The chemical problem at this site on acetolactate synthase from Desulfocapsaceae is a mixed surface: nonpolar patches on helices flank a strand with backbone groups available for hydrogen bonding, and charged side chains lie close by. A binder has to replace the water over all of this with suitable partners. All structures and outcomes here come from computation, not from experiment.

The target sequence, which may be one domain of the enzyme: MEKTRQVDAIAVLELVVNNHPGVMSHICGLFSRRAYNVEGIICIPMQDGMTSKMWLQVNEENKLEQIIKQVKKLPDVLTIERHDGGHRVFERVGVLV

The starting design, a 91-residue minibinder: SSNLSRKEKVKIFNKIMEELFSELGVPYEKYQELMKRYEEGDEEAAEELSKMGVVVYPLRSREEFEEALKSFGDPKGFVDFQKKMIERLLS

Backbone model:
């Protein structure tokens, strides 16, 4: 058990997705329907103009792996990678908070 | 971070975004130009902005996350929500 009141373990999901309408809604909808909180969203188009890189900051909870499996099934999700402990994309923006 | 002025926060934010976009090979200046056009009344810029960059952090509650989700289907609403989140970050 943690000795301090640190933020619980966080994960950042890094995705490559097609730039089709509704892709962010479909992904985030999987989290929303399961009442799984998302603490941050960053999505930026890649140079090809056809795909985007997307990062989601979430807390680690038992259901996370189940949600990842569902996200992988979405046709517009090309890749998804889990980063435990965080990702610099949110850590850098976090200095402004 | 409470000691930073808004001007200092804007400078830091733009530096972070420029570096992030550069790592992806996409010029941040295009995003900034589109935002300026939108603020000047070019509503078509919202469509392009809705396809470009999203920075939504921190979401303080499930309700804010759901508000963000509802905005994804509305380019103008999405850009306005994005601006609200960025302004909160910079204030």
């Amino acid at each position: 058990m943690e000795k301090t009141r640190q933020v619980d373990a966080i994960a950042v999901l890094e995705l490559v997705v097609n730039n089709h309408p509704g892709v962010m809604s479909h992904i985030c909808g999987l989290f929303s329907r399961r009442a799984y909180n998302v603490e941050g969203i960053i999505c930026i188009p890649m140079q090809d103009g056809m795909t985007s890189k997307m990062w989601l900051q979430v807390n680690e909870e038992n259901k996370l792996e189940q949600i990842i499996k569902q996200v992988k099934k979405l046709p517009d999700v090309l890749t998804i990678e889990r980063h435990d402990g965080g990702h610099r994309v949110f850590e850098r923006v976090g200095v402004l908070v | 971070s409470s000691n930073l002025s808004r001007k200092e926060k804007v400078k830091i934010f733009n530096k972070i975004m420029e570096e992030l976009f550069s790592e992806l090979g996409v010029p941040y200046e295009k995003y900034q130009e589109l935002m300026k056009r939108y603020e000047e009344g070019d509503e078509e810029a919202a469509e392009e902005l809705s396809k470009m960059g999203v920075v939504v952090y921190p979401l303080r509650s499930r309700e804010e996350f759901e508000e963000a989700l509802k905005s994804f289907g509305d380019p103008k609403g999405f850009v306005d929500f994005q601006k609200k989140m960025i302004e909160r970050l910079l204030s």

At the outset, the binder's first helix lies along the target helix bearing R92, V93 and L96. Its strand pairs with the target strand from E39 to C43, and its fourth helix faces the target helix bearing M24, C28 and S32. Each trial is compared with the working design, the best one so far.

In the first trial, F72R likely disfavors complex formation. The phenylalanine, on the binder's fourth helix, rests against the target's M24, S25 and C28, whereas arginine keeps only S25. A charged group is presumably a poor neighbor for this largely nonpolar patch, which offers it no countercharge. The starting design stays.

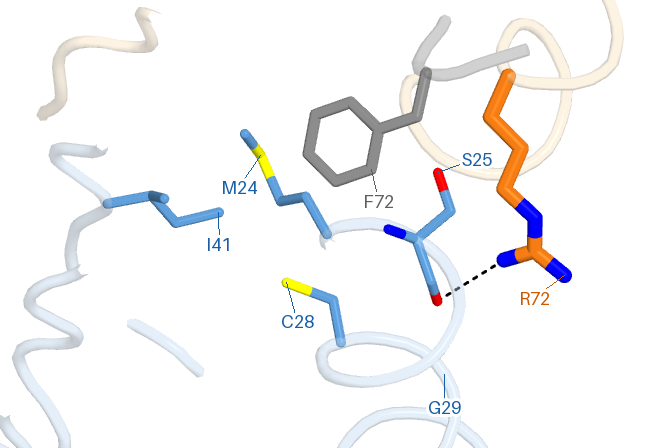
F72R near the target's M24, S25 and C28, with the old side chain in gray, the new one in orange and target residues in blue. The close-ups each come from a single predicted structure, whose polar contacts are dashed; some don't hold up in repeat predictions, and the text doesn't count them.

I16V, L59N and F78Y together on the target: probable impairment. In the binder's first helix, the shorter valine keeps the target's R92 but no longer reaches V93. On the strand, L59 packs against the target's E39 and I41 and makes a backbone hydrogen bond to E39, while asparagine holds no lasting contact. The new tyrosine does reach the target's M24. Lost packing and strand pairing could explain the result, but no one substitution can be blamed, and none is kept.

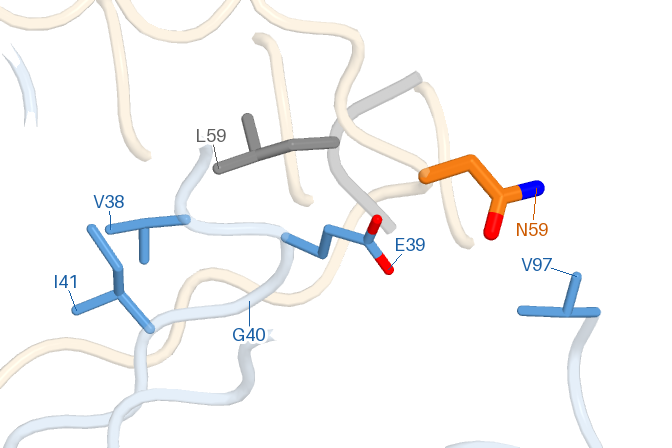
L59N beside the target's V38, E39, G40 and I41.

If we introduce F13V, the prediction is looser binding. F13 extends from the binder's first helix onto the target's L96, which valine only grazes. Valine is just as nonpolar in character, so the likely trouble is its short reach, perhaps compounded by the reluctance of a beta-branched residue to sit in a helix. F13 stays.

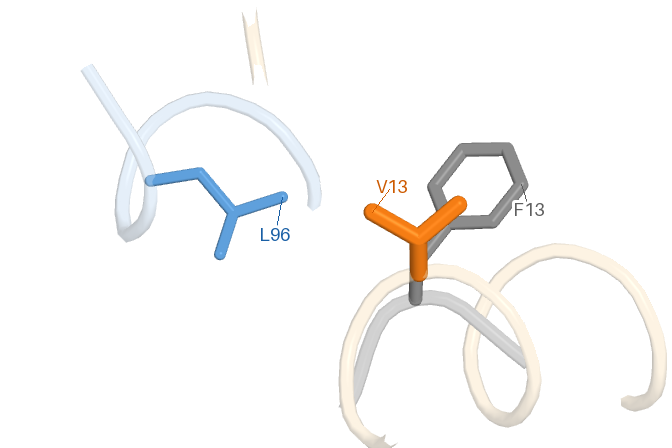
F13V opposite the target's L96.

Y57R likely works against complex formation. From the binder's strand, the tyrosine lies over the target's G40, F90, V93 and V97, a nonpolar patch between strand and helix. Arginine merely brushes E39 and V97, forming no salt bridge with the glutamate, and the neighboring binder residues V54 and P58 lose packing too. The patch seems unreceptive to a charge, and the substitution is dropped.

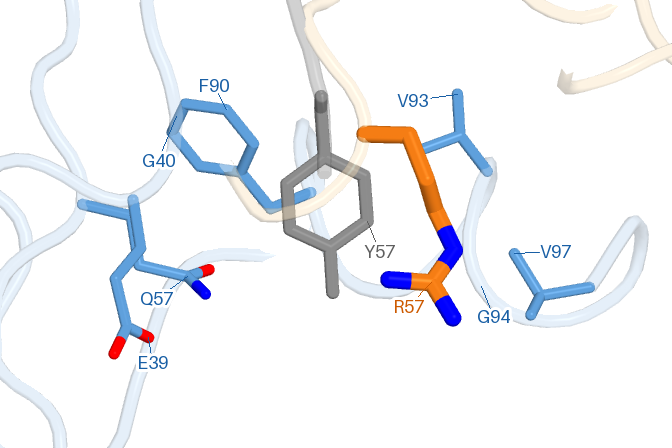
Y57R among the target's E39, G40, F90, V93 and V97.

F65I on the target: probable impairment, and a large one. The ring projects from the binder's fourth helix into a pocket lined by the target's C28, F31, S32, V38 and I41, where helix and strand meet. Isoleucine retains only a glancing contact with S32. Hydrophobicity alone is evidently not enough, and I would infer that the pocket needs the length and breadth of the ring. F65 remains.

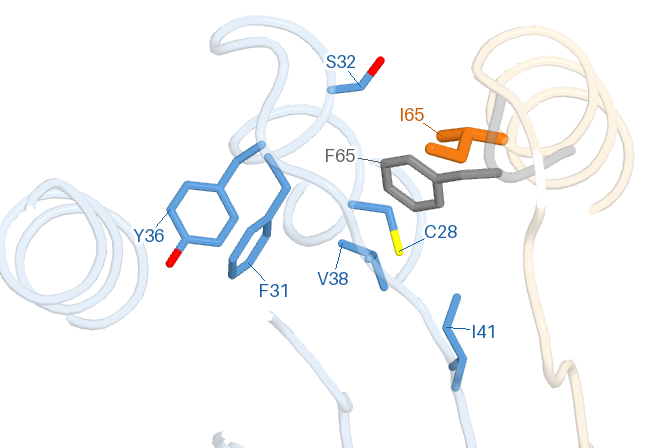
F65I with the target's C28, F31, S32, V38 and I41.

With V26A, we expect tighter binding. This residue lies in the loop after the binder's first helix, where valine skims the target's P45, M46 and Q47. Alanine is just as lightly engaged, with I44 and P45, but the binder's L24 gains packing against the target's M46, while its L89 loses the target's L96. The smaller residue may let the loop settle, though the contacts give no firm explanation. V26A enters the working design.

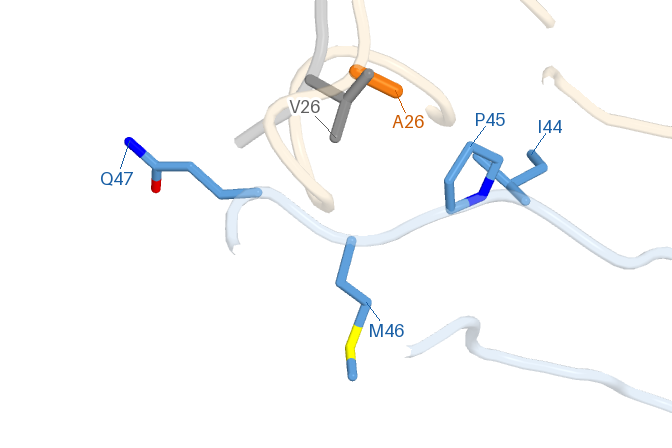
V26A next to the target's I44, P45, M46 and Q47.

F13L likely leaves complex formation unaffected. Leucine sits against the target's L96 as phenylalanine does, with no other change at the interface. Set beside the valine result, this suggests that the position needs a nonpolar side chain long enough to reach, and that aromaticity is optional. The working design keeps F13.

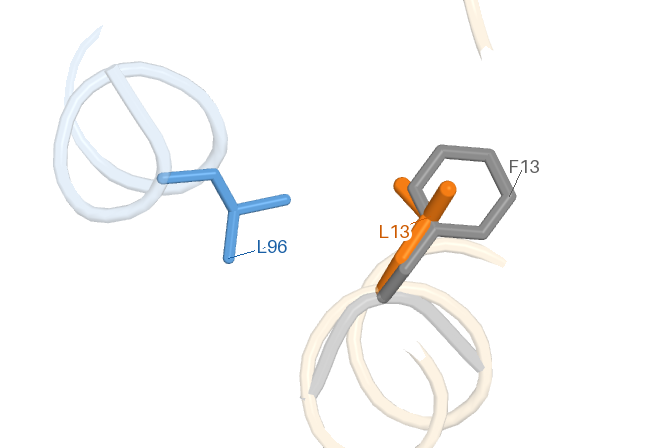
F13L facing the target's L96.

S1T, K9F and E66L together on the target: probable impairment, by a wide margin. The binder's N-terminal residue gives up a faint touch on the target's V97, and phenylalanine at position 9 packs against the target's L96 as lysine does. On the fourth helix, E66 hydrogen-bonds to the target's S32, which leucine cannot do. Elsewhere the binder loses packing on the target's M46 and V93 and gains some on L96 and I41. The missing hydrogen bond is a plausible cost, but it is not tested alone. All three are discarded.

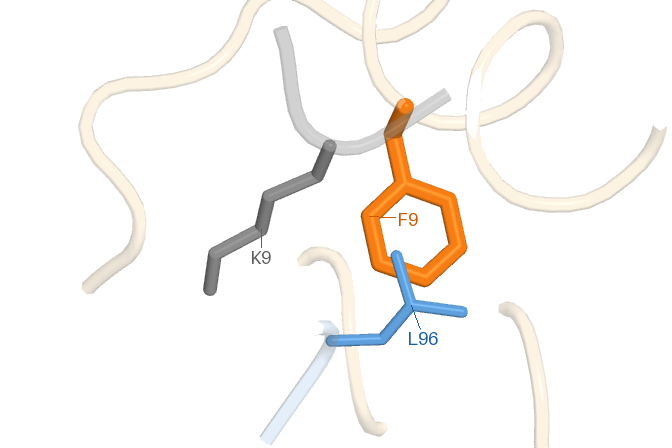
K9F alongside the target's L96.

If we introduce L24T, Y57L and F72H, binding is predicted to hold steady. Threonine, at the end of the binder's first helix, loses the target's K53 and W55 but keeps I44 and M46 and hydrogen-bonds to the P45 backbone. Leucine at 57 leaves the tyrosine's patch for packing and a backbone hydrogen bond with the target's I41, as the strand pairing shifts. Histidine keeps the target's M24 and trades C28 for a hydrogen bond to S25. Gains and losses may cancel, and the working design is unchanged.

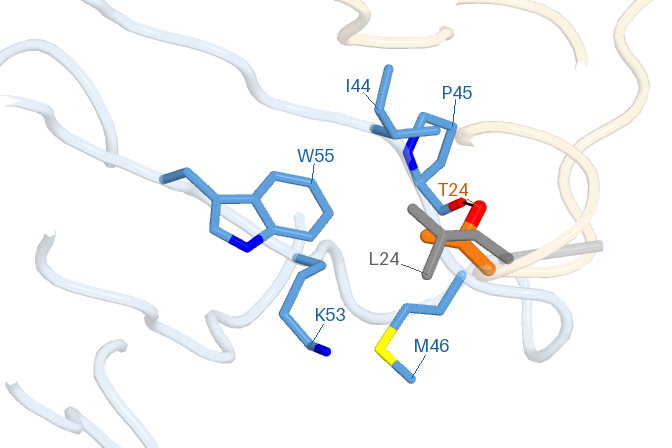
L24T amid the target's I44, P45, M46, K53 and W55.

E19D, V55D and R62F together likely make little difference to complex formation. Aspartate at 19 preserves the salt bridge to the target's R92. Binder residue 55 moves from the target's I42 to M24 and C43, taking over the backbone hydrogen bond to C43 from its neighbor V54, so the strand again slips in register. On the fourth helix, phenylalanine exchanges arginine's hydrogen bond to the target's A35 backbone for broader packing on S32, A35, Y36 and N37. These look like even trades overall, and none is carried forward.

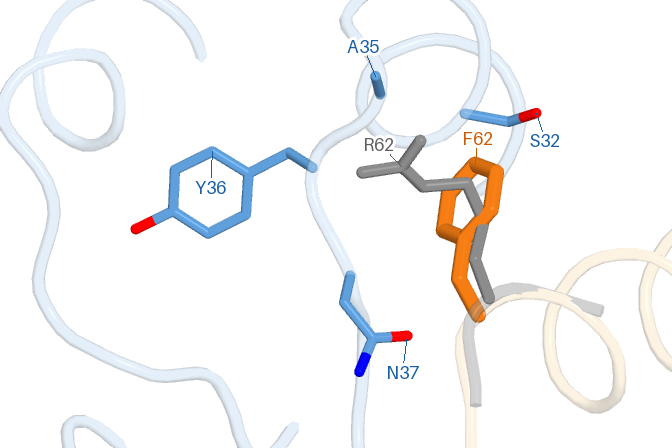
R62F by the target's S32, A35, Y36 and N37.

F72V on the target: probable wash. The ring's packing against the target's M24 and C28 gives way to marginal contact with M24 and S25, and the binder's L20 and L24 shed some contacts as well. Since valine is tolerated, as is histidine in combination, the earlier arginine penalty probably comes from its charge or length more than from losing the ring. F72 is retained.

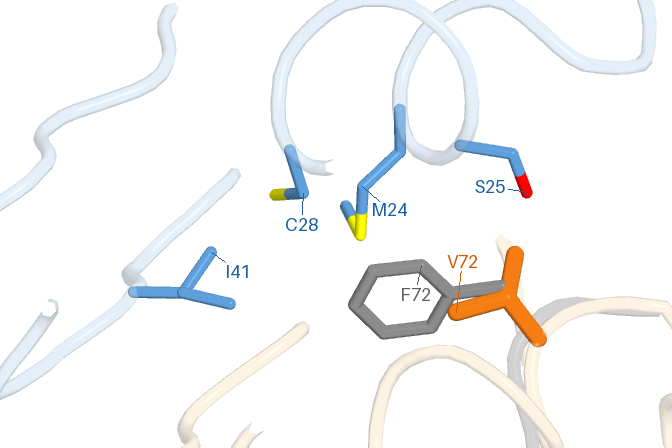
F72V near the target's M24, S25 and C28.

Introduce L59F, and the model gives tighter binding. Phenylalanine keeps the backbone hydrogen bond to the target's E39 and extends the packing from E39 and I41 to V38 and G40. A flat ring plausibly suits the surface left open by a glycine. The other end of the binder's strand rearranges: V54 leaves the target's C43 for P45, V55 meets the target's M24, and the nearby K51 backbone hydrogen-bonds to the target's N19. L59F joins V26A in the working design.

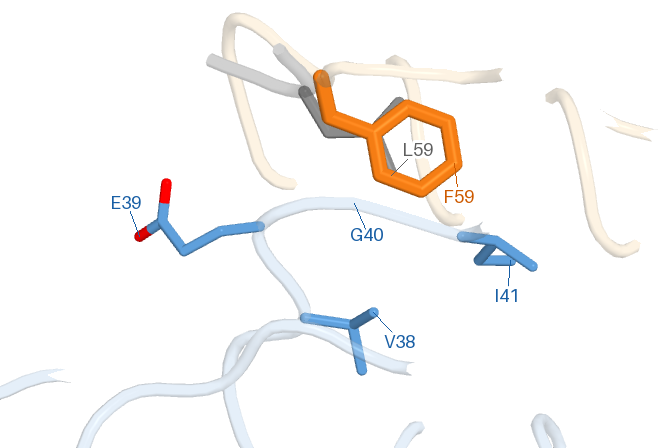
L59F over the target's V38, E39, G40 and I41.

E47K likely disfavors complex formation. Neither side chain, on the binder's third helix, makes a sustained contact with the target. Yet the recent rearrangement reverses, with the binder's V54 returning to the target's C43 and the hydrogen bond to the target's N19 disappearing. The charge reversal may act through the binder's own structure, but direct contacts do not account for it. E47 stays.

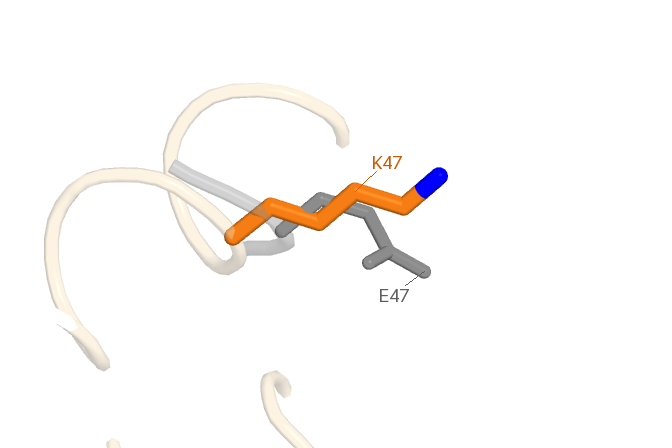
E47K, with no target residue near enough to be drawn.

E19K on the target: probable impairment. In the current model, this glutamate on the binder's first helix is only lightly in touch with the target's R92. Lysine packs against that arginine, bringing two positive charges together, and the binder's K51 loses its hydrogen bond to the target's N19. Repulsion is the natural reading, consistent with aspartate being tolerated earlier. The glutamate is kept.

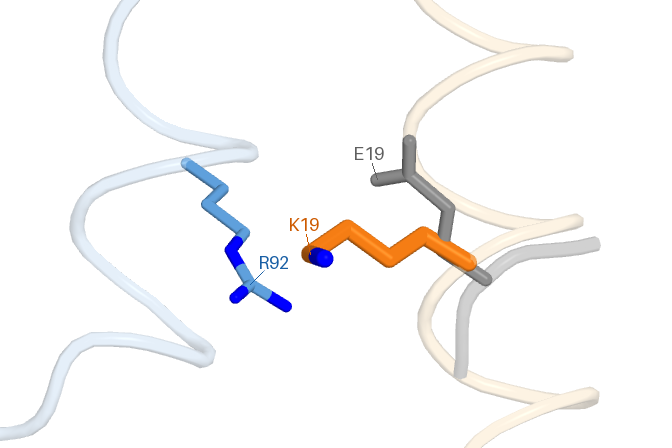
E19K beside the target's R92.

If we introduce E23S, we should see steady binding in the model. One helical turn beyond position 19, the binder's E23 forms a salt bridge with the target's R92 that serine cannot maintain, while the binder's L20 picks up the target's W55. The ion pair may be worth little at the solvent-exposed rim, or the new packing may offset it. The working design stands.

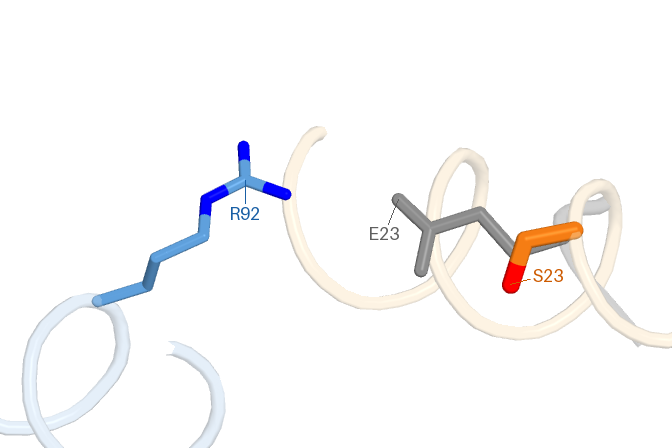
E23S near the target's R92.

Y57M, P58L and L69A together likely favor complex formation. In the working design's shifted strand, Y57 has already left its original patch and contributes a backbone hydrogen bond to the target's I41, which methionine preserves. P58 only brushes the target, whereas leucine packs against F90 and V93, part of the surface the tyrosine once covered. Alanine at 69 largely withdraws from the target's S25 and C28, and the binder's F65 gains contact with the target's F31. Filling the nonpolar patch with leucine is an attractive explanation, but the credit belongs to the set, and all three are carried forward.

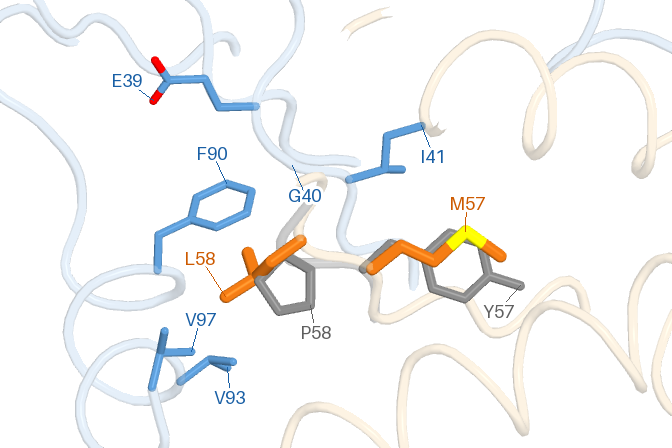
P58L and Y57M with the target's G40, I41, F90 and V93.

S1I, G25H and V56I together on the target: probable wash. The binder's N-terminal residue still only skims the target's V97, histidine in the loop makes fuller contact with the target's Q47, and residue 56 remains at the fringe of the target's I41 and I42. The added bulk apparently buries little that matters, and none of the three is adopted.

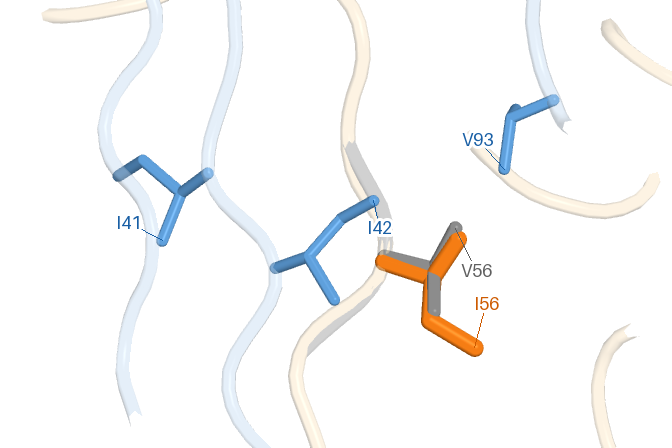
V56I next to the target's I41, I42 and V93.

The best design overall carries V26A, Y57M, P58L, L59F and L69A. It is predicted to bind far better than the starting design, with a confidently modelled interface.

Its sequence: SSNLSRKEKVKIFNKIMEELFSELGAPYEKYQELMKRYEEGDEEAAEELSKMGVVVMLFRSREEFEEAAKSFGDPKGFVDFQKKMIERLLS

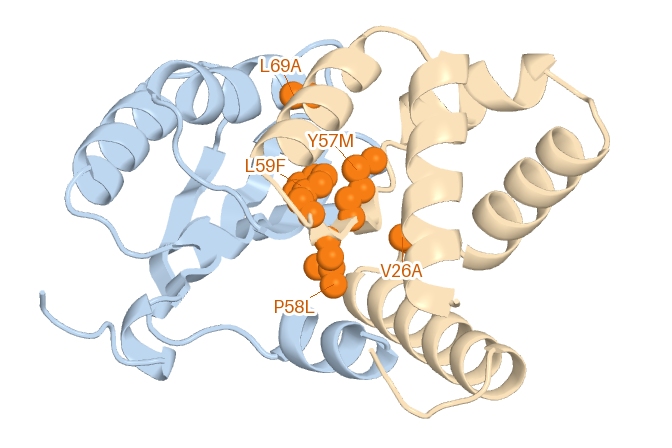
The whole final complex, with the target in pale blue, the binder in pale orange and side chains that differ from the start as orange spheres.

For this target, the predictions favor a binder that pairs its backbone with the target's E39, I41 and C43 and packs nonpolar side chains on either side. The clearest need is a large ring at binder position 65, in the pocket around the target's C28, F31 and V38. Phenylalanine is also preferred at 59, over the target's V38 to I41, and position 13 needs the reach of leucine or phenylalanine to cover the target's L96. Alanine suits the loop at 26, and leucine at 58, against the target's F90 and V93, is favored in company with M57 and A69.

Around the rim, the predictions favor an acidic residue at binder position 19, facing the target's R92, and keeping E47, while position 23 can do without its salt bridge. Position 72 accepts a smaller neutral residue. They argue against arginine at 57 or 72, lysine at 19 or 47, and short branched replacements at 13 or 65.